The target is a DNA-binding XRE family transcriptional regulator from Flavobacteriaceae.

Target sequence: MKKEILLKFGNKIKDLRSKREWSQELLAEKTGFHRTYIGMIERAERNLSLTNVEVFAKTFDMTISELLKF

Starting minibinder sequence: SLAAPFDGFLQRMAKRIIKLEDAAEAIEIWTKIEATGAGPSSKDYKELLKLMAKKEKKLPNEFDPADEALARGEPD

The two are predicted to dock like this:
């Protein structure tokens, strides 16, 4: 159950990035995260903080609750 | 808006460095509320309010310097 949220989140990030035709490197530039971290998130390899979820939300011009709508 | 209490909860959890998995239960209930159009008097909405209050009291701040190092390359 808990790991499922990481999978849903990673897929959501990939979808949002892909719709904008952004590479993982471009998303890294926009968020201030390392590209390898972006890759880990998209593969559901990190249980990230809501602090860092908020960074993604702001980057995609969304609220946290909007970003977490799967 | 109906989302305002949930948005506030998430913002406060972000300030406390709460991990995404620790919010999963609240997120799941909110997803159901949105999908069904449940209002503030519904069982699911009342359950969400109770759960958010409970989690706000119980969840510790979880510091994870390894995750921040992976994210930004900076130690705390």
């Amino acid at each position: 159950m808990k790991k499922e949220i990481l999978l849903k989140f990673g897929n959501k990030i990939k979808d949002l990035r892909s719709k904008r035709e952004w590479s993982q490197e471009l998303l890294a530039e926009k968020t201030g995260f390392h590209r390898t971290y972006i890759g880990m998130i998209e593969r559901a390899e990190r249980n990230l903080s809501l602090t860092n979820v908020e960074v993604f939300a702001k980057t995609f011009d969304m609220t946290i609750s909007e970003l977490l709508k799967f | 808006s109906l989302a305002a209490p949930f948005d506030g909860f998430l913002q406060r959890m972000a300030k406390r460095i709460i991990k995404l998995e620790d919010a999963a239960e609240a997120i799941e209930i909110w997803t159901k509320i949105e999908a069904t159009g449940a209002g503030p008097s519904s069982k699911d909405y009342k359950e969400l309010l109770k759960l958010m209050a409970k989690k706000e009291k119980k969840l510790p701040n979880e510091f994870d310097p390894a995750d921040e190092a992976l994210a930004r390359g900076e130690p705390d």

Every structure and binding outcome described here comes from computation, and none has been measured.

The first round changes the binder by E21→K, I27→K and R72→K, with a strongly detrimental predicted effect on affinity. Beforehand, E21 lies against target K2 and L6 and hydrogen-bonds to N47, I27 covers target I5 and L68, and R72 engages target F33, H34 and N52. The variant cannot be placed reliably. Positive charge beside K2 or on the hydrophobic patch may be responsible, but the changes are not separated.

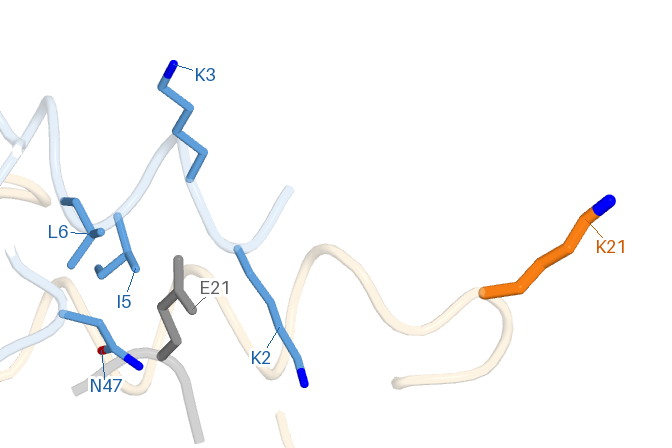
E21→K overlaid on the earlier pose, with the old side chain gray, the new one orange and target residues, including K2, L6 and N47, blue. In every panel, a dashed line is a polar contact in that particular model; only those that persist from model to model count as bonds in the text.

With K19→R, D67→E and E68→R, predicted binding worsens. Binder E67 preserves the hydrogen bond to target Y37 and the salt bridge to R46. However, binder R19 brings like charge near that same arginine, and R68 gives up the hydrogen bond to target N52. Either could contribute, as could the loss of some backbone bonds to target H34.

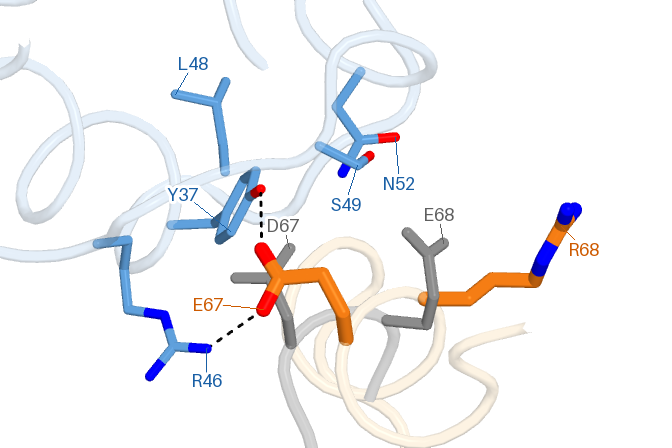
D67→E and E68→R, with target Y37, R46 and N52.

L20→R is predicted to be highly unfavorable for binding. The leucine, on the binder's second helix, nestles among target I5, L6, F9 and L48 while its backbone bonds to N47 and L48. With arginine no dependable complex emerges, plausibly because this hydrophobic pocket cannot compensate for burying a charge.

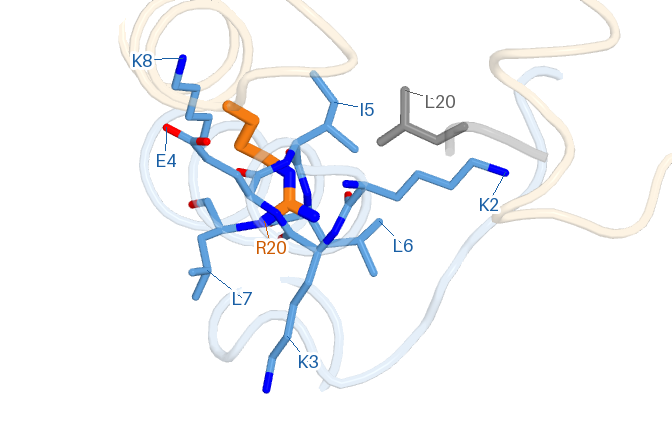
L20→R overlaid on the earlier pose, near target I5 and L6.

The E34→T variant probably binds much less strongly. Binder E34 only grazes target K69, yet its replacement leaves the binding mode uncertain. Threonine removes a complementary charge and suits helices less well, but so faint a contact does not explain so large a drop.

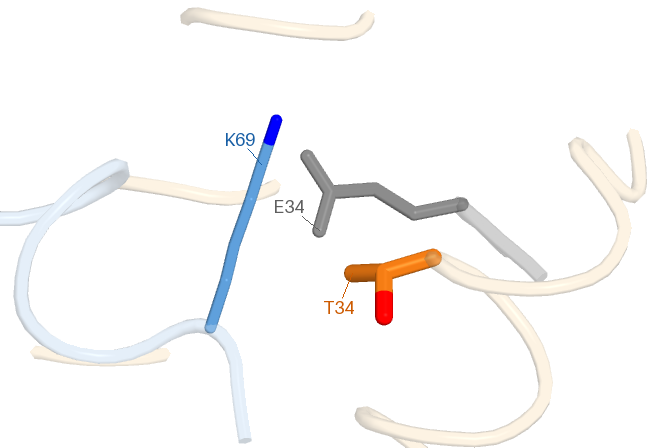
E34→T, with target K69.

For Q11→Y, the modelled interface is about as good as that of the running best. On the first helix, glutamine scarcely reaches target I64, whereas tyrosine rests against both I64 and E54. Binder W30 also meets target S65 and K69. The added contact brings no clear advantage, and the change is not kept.

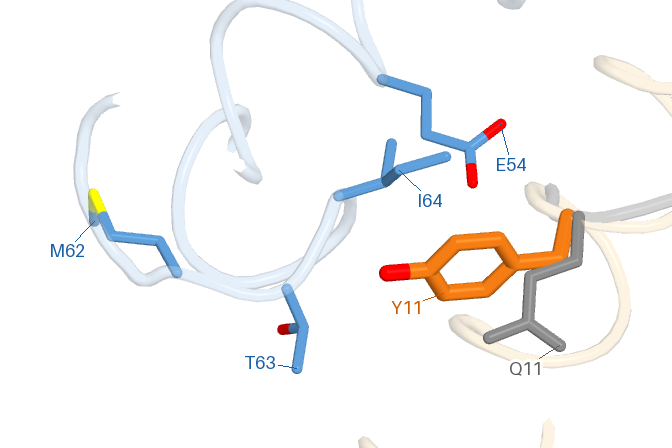
Q11→Y, with target E54 and I64.

The expected effect of E21→W on affinity is severely detrimental. The glutamate fits against target K2, L6 and N47, hydrogen-bonding to the last, while the tryptophan variant finds no convincing placement. This single change suggests that a bulky, uncharged ring is a poor substitute at the pocket's polar rim.

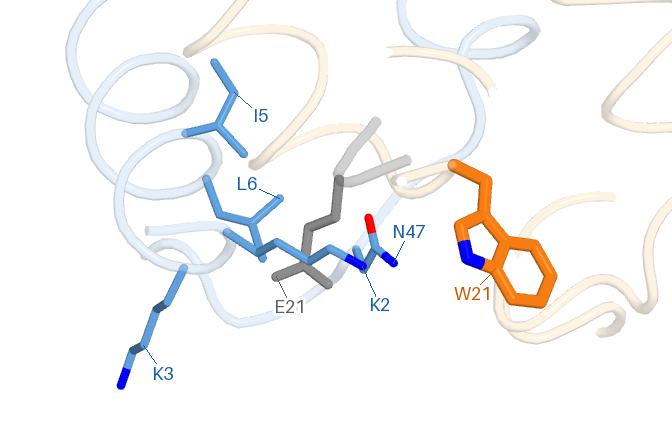
E21→W overlaid on the earlier pose, near target K2, L6 and N47.

When L10→K, A14→P and L20→V come together, computed binding worsens sharply. Binder L10 ordinarily covers target I64, S65 and L68, and A14 sits against target L50 with a backbone bond to T51. The new contacts are unresolved. Charge on a nonpolar patch, proline in a helix and an underfilled pocket at position 20 are all possible causes.

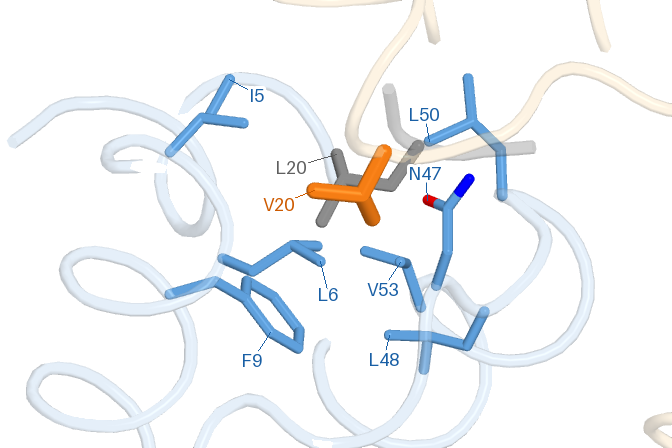
L20→V, with target I5, L6, F9 and L48.

The combination Q11→L, L20→K and A69→V is modelled as very unfavorable for binding. Binder Q11 and A69 merely brush target I64 and H34, respectively, so suspicion falls on the charge replacing the buried L20. That would echo the arginine result, although the change is not isolated and there is no trustworthy structure to confirm it.

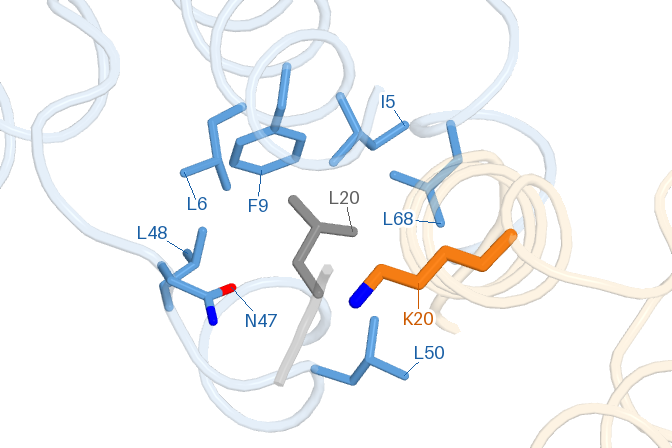
L20→K overlaid on the earlier pose, near target I5, F9 and L48.

The variant with D22→K, E34→M and E68→A is expected to bind far less strongly. Binder D22 has no lasting partner, E34 lies near target K69, and E68 hydrogen-bonds to target N52. Removing these acids may weaken attraction to the target's basic residues, but the variant's orientation is too uncertain to tell.

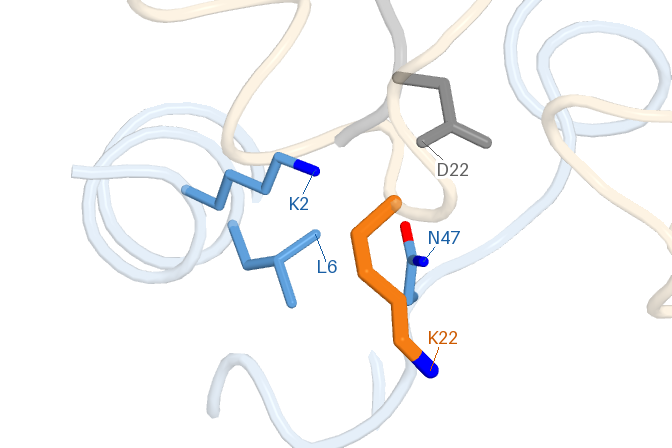
D22→K overlaid on the earlier pose, near target K2, L6 and N47.

With L10→V, E21→K and R72→K, the predicted interface is far worse than that of the running best. No reliable arrangement is found. Both lysines recur from the first round, now with binder I27 intact, but valine may also fall short of target I64 and L68, so the cause remains ambiguous.

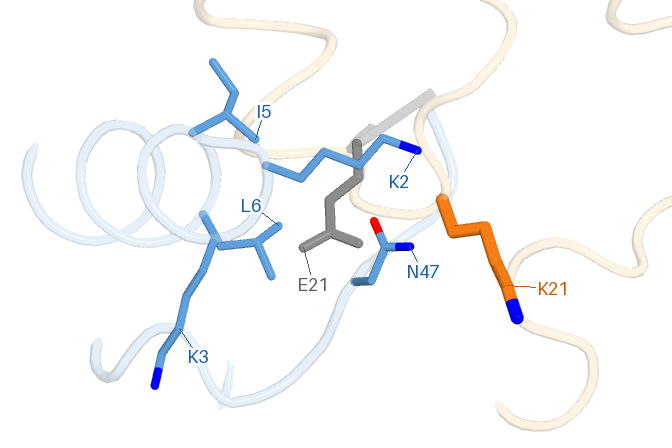
E21→K overlaid on the earlier pose, near target K2, K3 and N47.

The computed effect of I18→L on affinity is heavily detrimental. This binder loop residue pairs its backbone with that of target L50, a bond leucine could equally make, yet the variant has no well-defined placement. The contacts do not explain this, though isoleucine's branching near the backbone may help shape the loop.

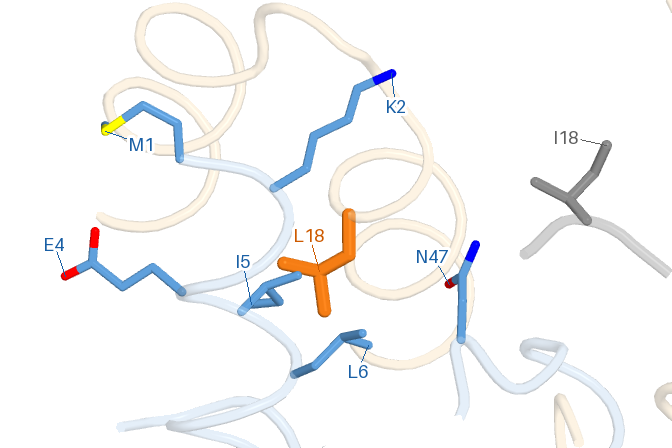
I18→L overlaid on the earlier pose, with target K2, I5 and N47.

After A14→M, E21→Y and A23→K, predicted binding deteriorates greatly. Binder A14 rests on target L50, A23 just skims it, and E21 bonds to target N47. Every replacement is larger, so crowding is conceivable, but no credible complex is available to show it.

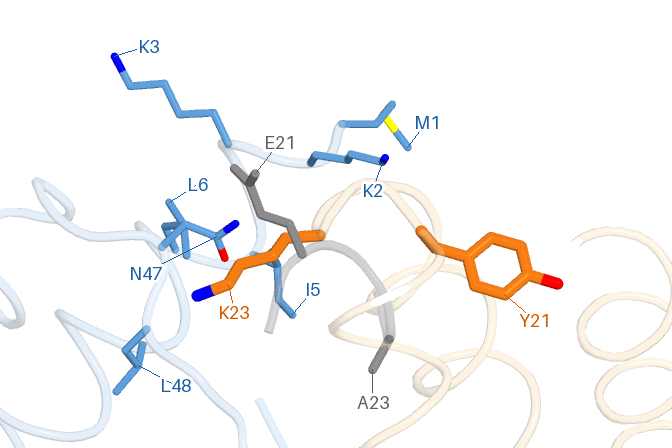
E21→Y and A23→K overlaid on the earlier pose, near target K2, N47 and L48.

Together, E21→H, E68→K and R72→K are predicted to be deeply unfavorable for binding. The original side chains hydrogen-bond to target asparagines, E21 to N47 and the other two to N52. Disturbing both polar sites may be why the variant cannot be positioned with confidence. The starting design remains the running best.

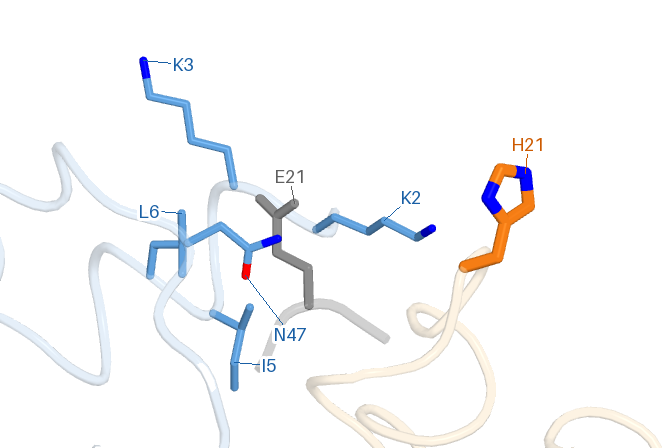
E21→H overlaid on the earlier pose, near target K2, L6 and N47.

The I17→Q variant is expected to bind more strongly and becomes the running best. Both side chains only graze target S49 and T51, though an amide may suit these hydroxyl-bearing neighbors better than a hydrocarbon does. Binder R72 and G73 lose backbone bonds to target H34, while binder W30 gains target S65 and K69. Those gains have appeared before without benefit, so the contacts give no firm explanation.

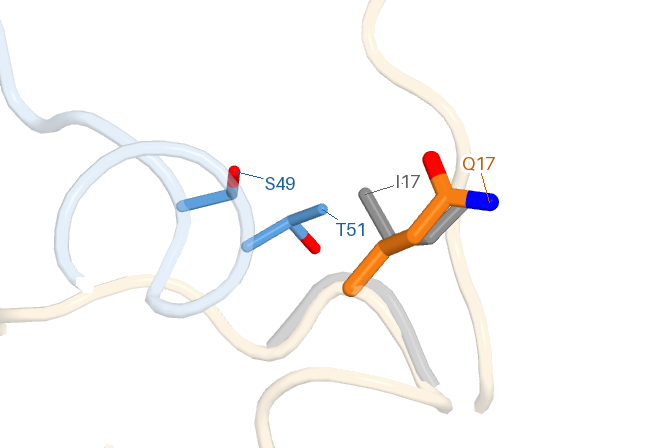
I17→Q, with target S49 and T51.

With Q17→N, D22→R and K55→L, the modelled interface is better than that of the running best, and all three changes are carried forward. The shorter amide of N17 hydrogen-bonds to target T51, while binder positions 22 and 55 make no persistent contact before or after. Elsewhere, binder L20 reaches target L68, and binder T31 and E34 settle against target K69. The new bond is an attractive explanation, but no variant isolates it.

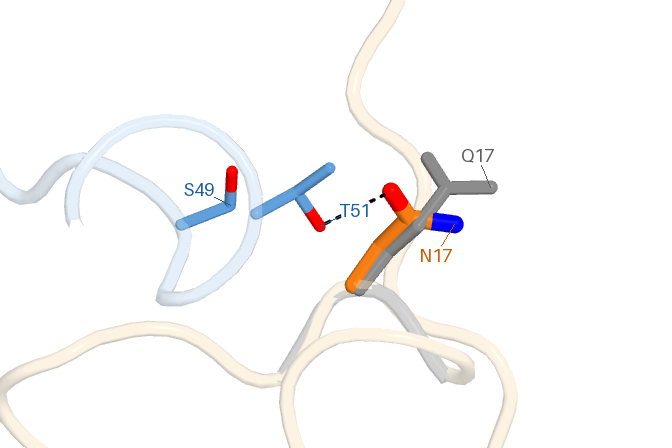
Q17→N, with target S49 and T51.

The predicted effect of N17→G, E21→S and L70→I on affinity is detrimental. Glycine forfeits the bond to target T51. Serine still hydrogen-bonds to target N47 but no longer lies against L6, and isoleucine, on the fourth helix, keeps target Y37 and M40 while losing R46. Each replacement has less reach, and the losses may add up.

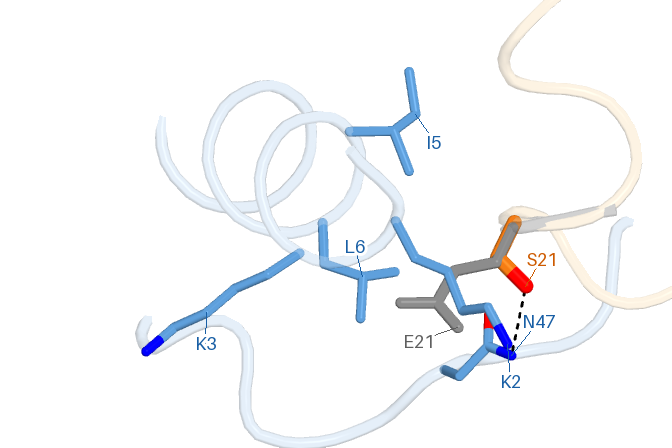
E21→S, with target K2, L6 and N47.

With I18→M, computed binding roughly holds, and the change is not adopted. Methionine retains both the backbone bond and the packing that isoleucine now makes with target L50, although some contacts elsewhere lapse, including binder M13 with L50. Since methionine is unbranched, branching cannot be a strict requirement here, at least in this version of the binder.

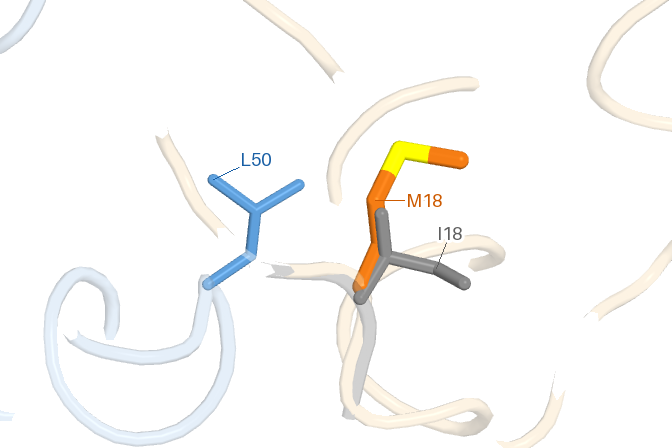
I18→M, with target L50.

The set A14→M, E21→Y and L70→W is predicted to be very unfavorable for binding. Each larger side chain touches more of the target: methionine adds T51 and E54, tyrosine K3 and I5, and tryptophan T36. Yet hydrogen bonds disappear between binder side chain 21 and target N47, binder N17 and target T51, and binder D7 and the backbone of target I64. Extra surface apparently fails to repay the lost polar pairings.

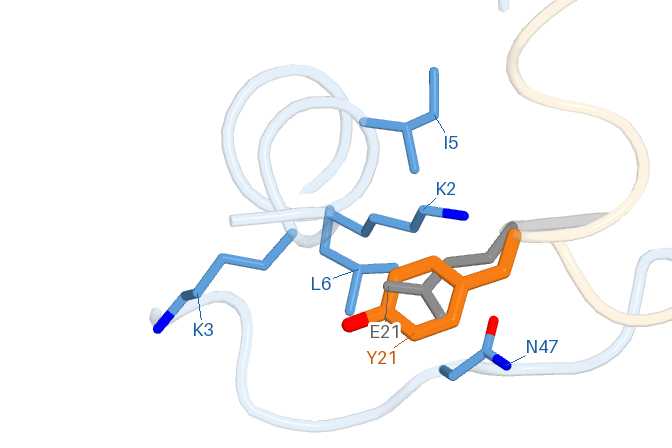
E21→Y, with target K2, K3, I5, L6 and N47.

The best design overall carries I17→N, D22→R and K55→L, and is predicted to bind far better than the start, with a confidently modelled interface.

Final sequence: SLAAPFDGFLQRMAKRNIKLERAAEAIEIWTKIEATGAGPSSKDYKELLKLMAKLEKKLPNEFDPADEALARGEPD

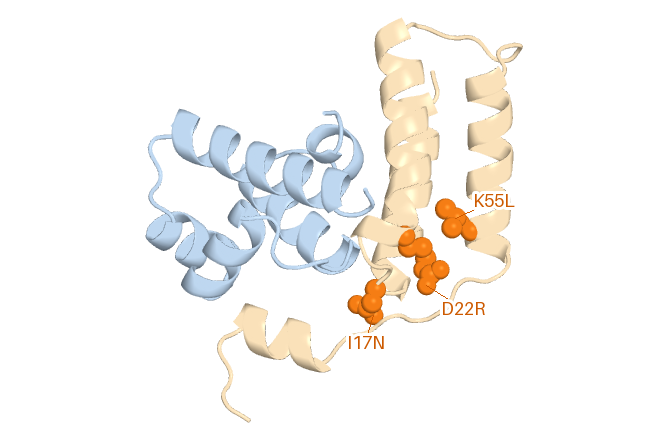
The whole final complex, with the target pale blue, the binder pale orange and side chains that differ from the start as orange spheres.

The predictions favor a binder with a hydrophobic center and closely matched polar edges. At the center, binder L20 fills the pocket of target I5, L6, F9, L48 and L68. Nonpolar binder residues L10, M13, A14, A24 and I27 cover the adjoining surface, including target L50 and I64. Backbone bonds from binder positions 18 and 20 fasten target L50 and L48, with isoleucine or methionine acceptable at 18.

At the edges, the favored binder residues are an amide at 17, with asparagine bonding to target T51, a glutamate at 21 beside target K2 and N47, and a glutamate at 34, which forms a salt bridge with target K69 in the final complex. On the fourth helix, the best design retains D67 for target Y37 and R46, E68 for target N52, and L70, A71 and R72 across target M40, Y37 and F33, although none of these is tested alone.

The predictions disfavor charge at binder position 20, aromatic or basic residues at 21, threonine at 34 and, in the starting design, leucine at 18. They also give no reward for bulk that widens contact at the expense of hydrogen bonds.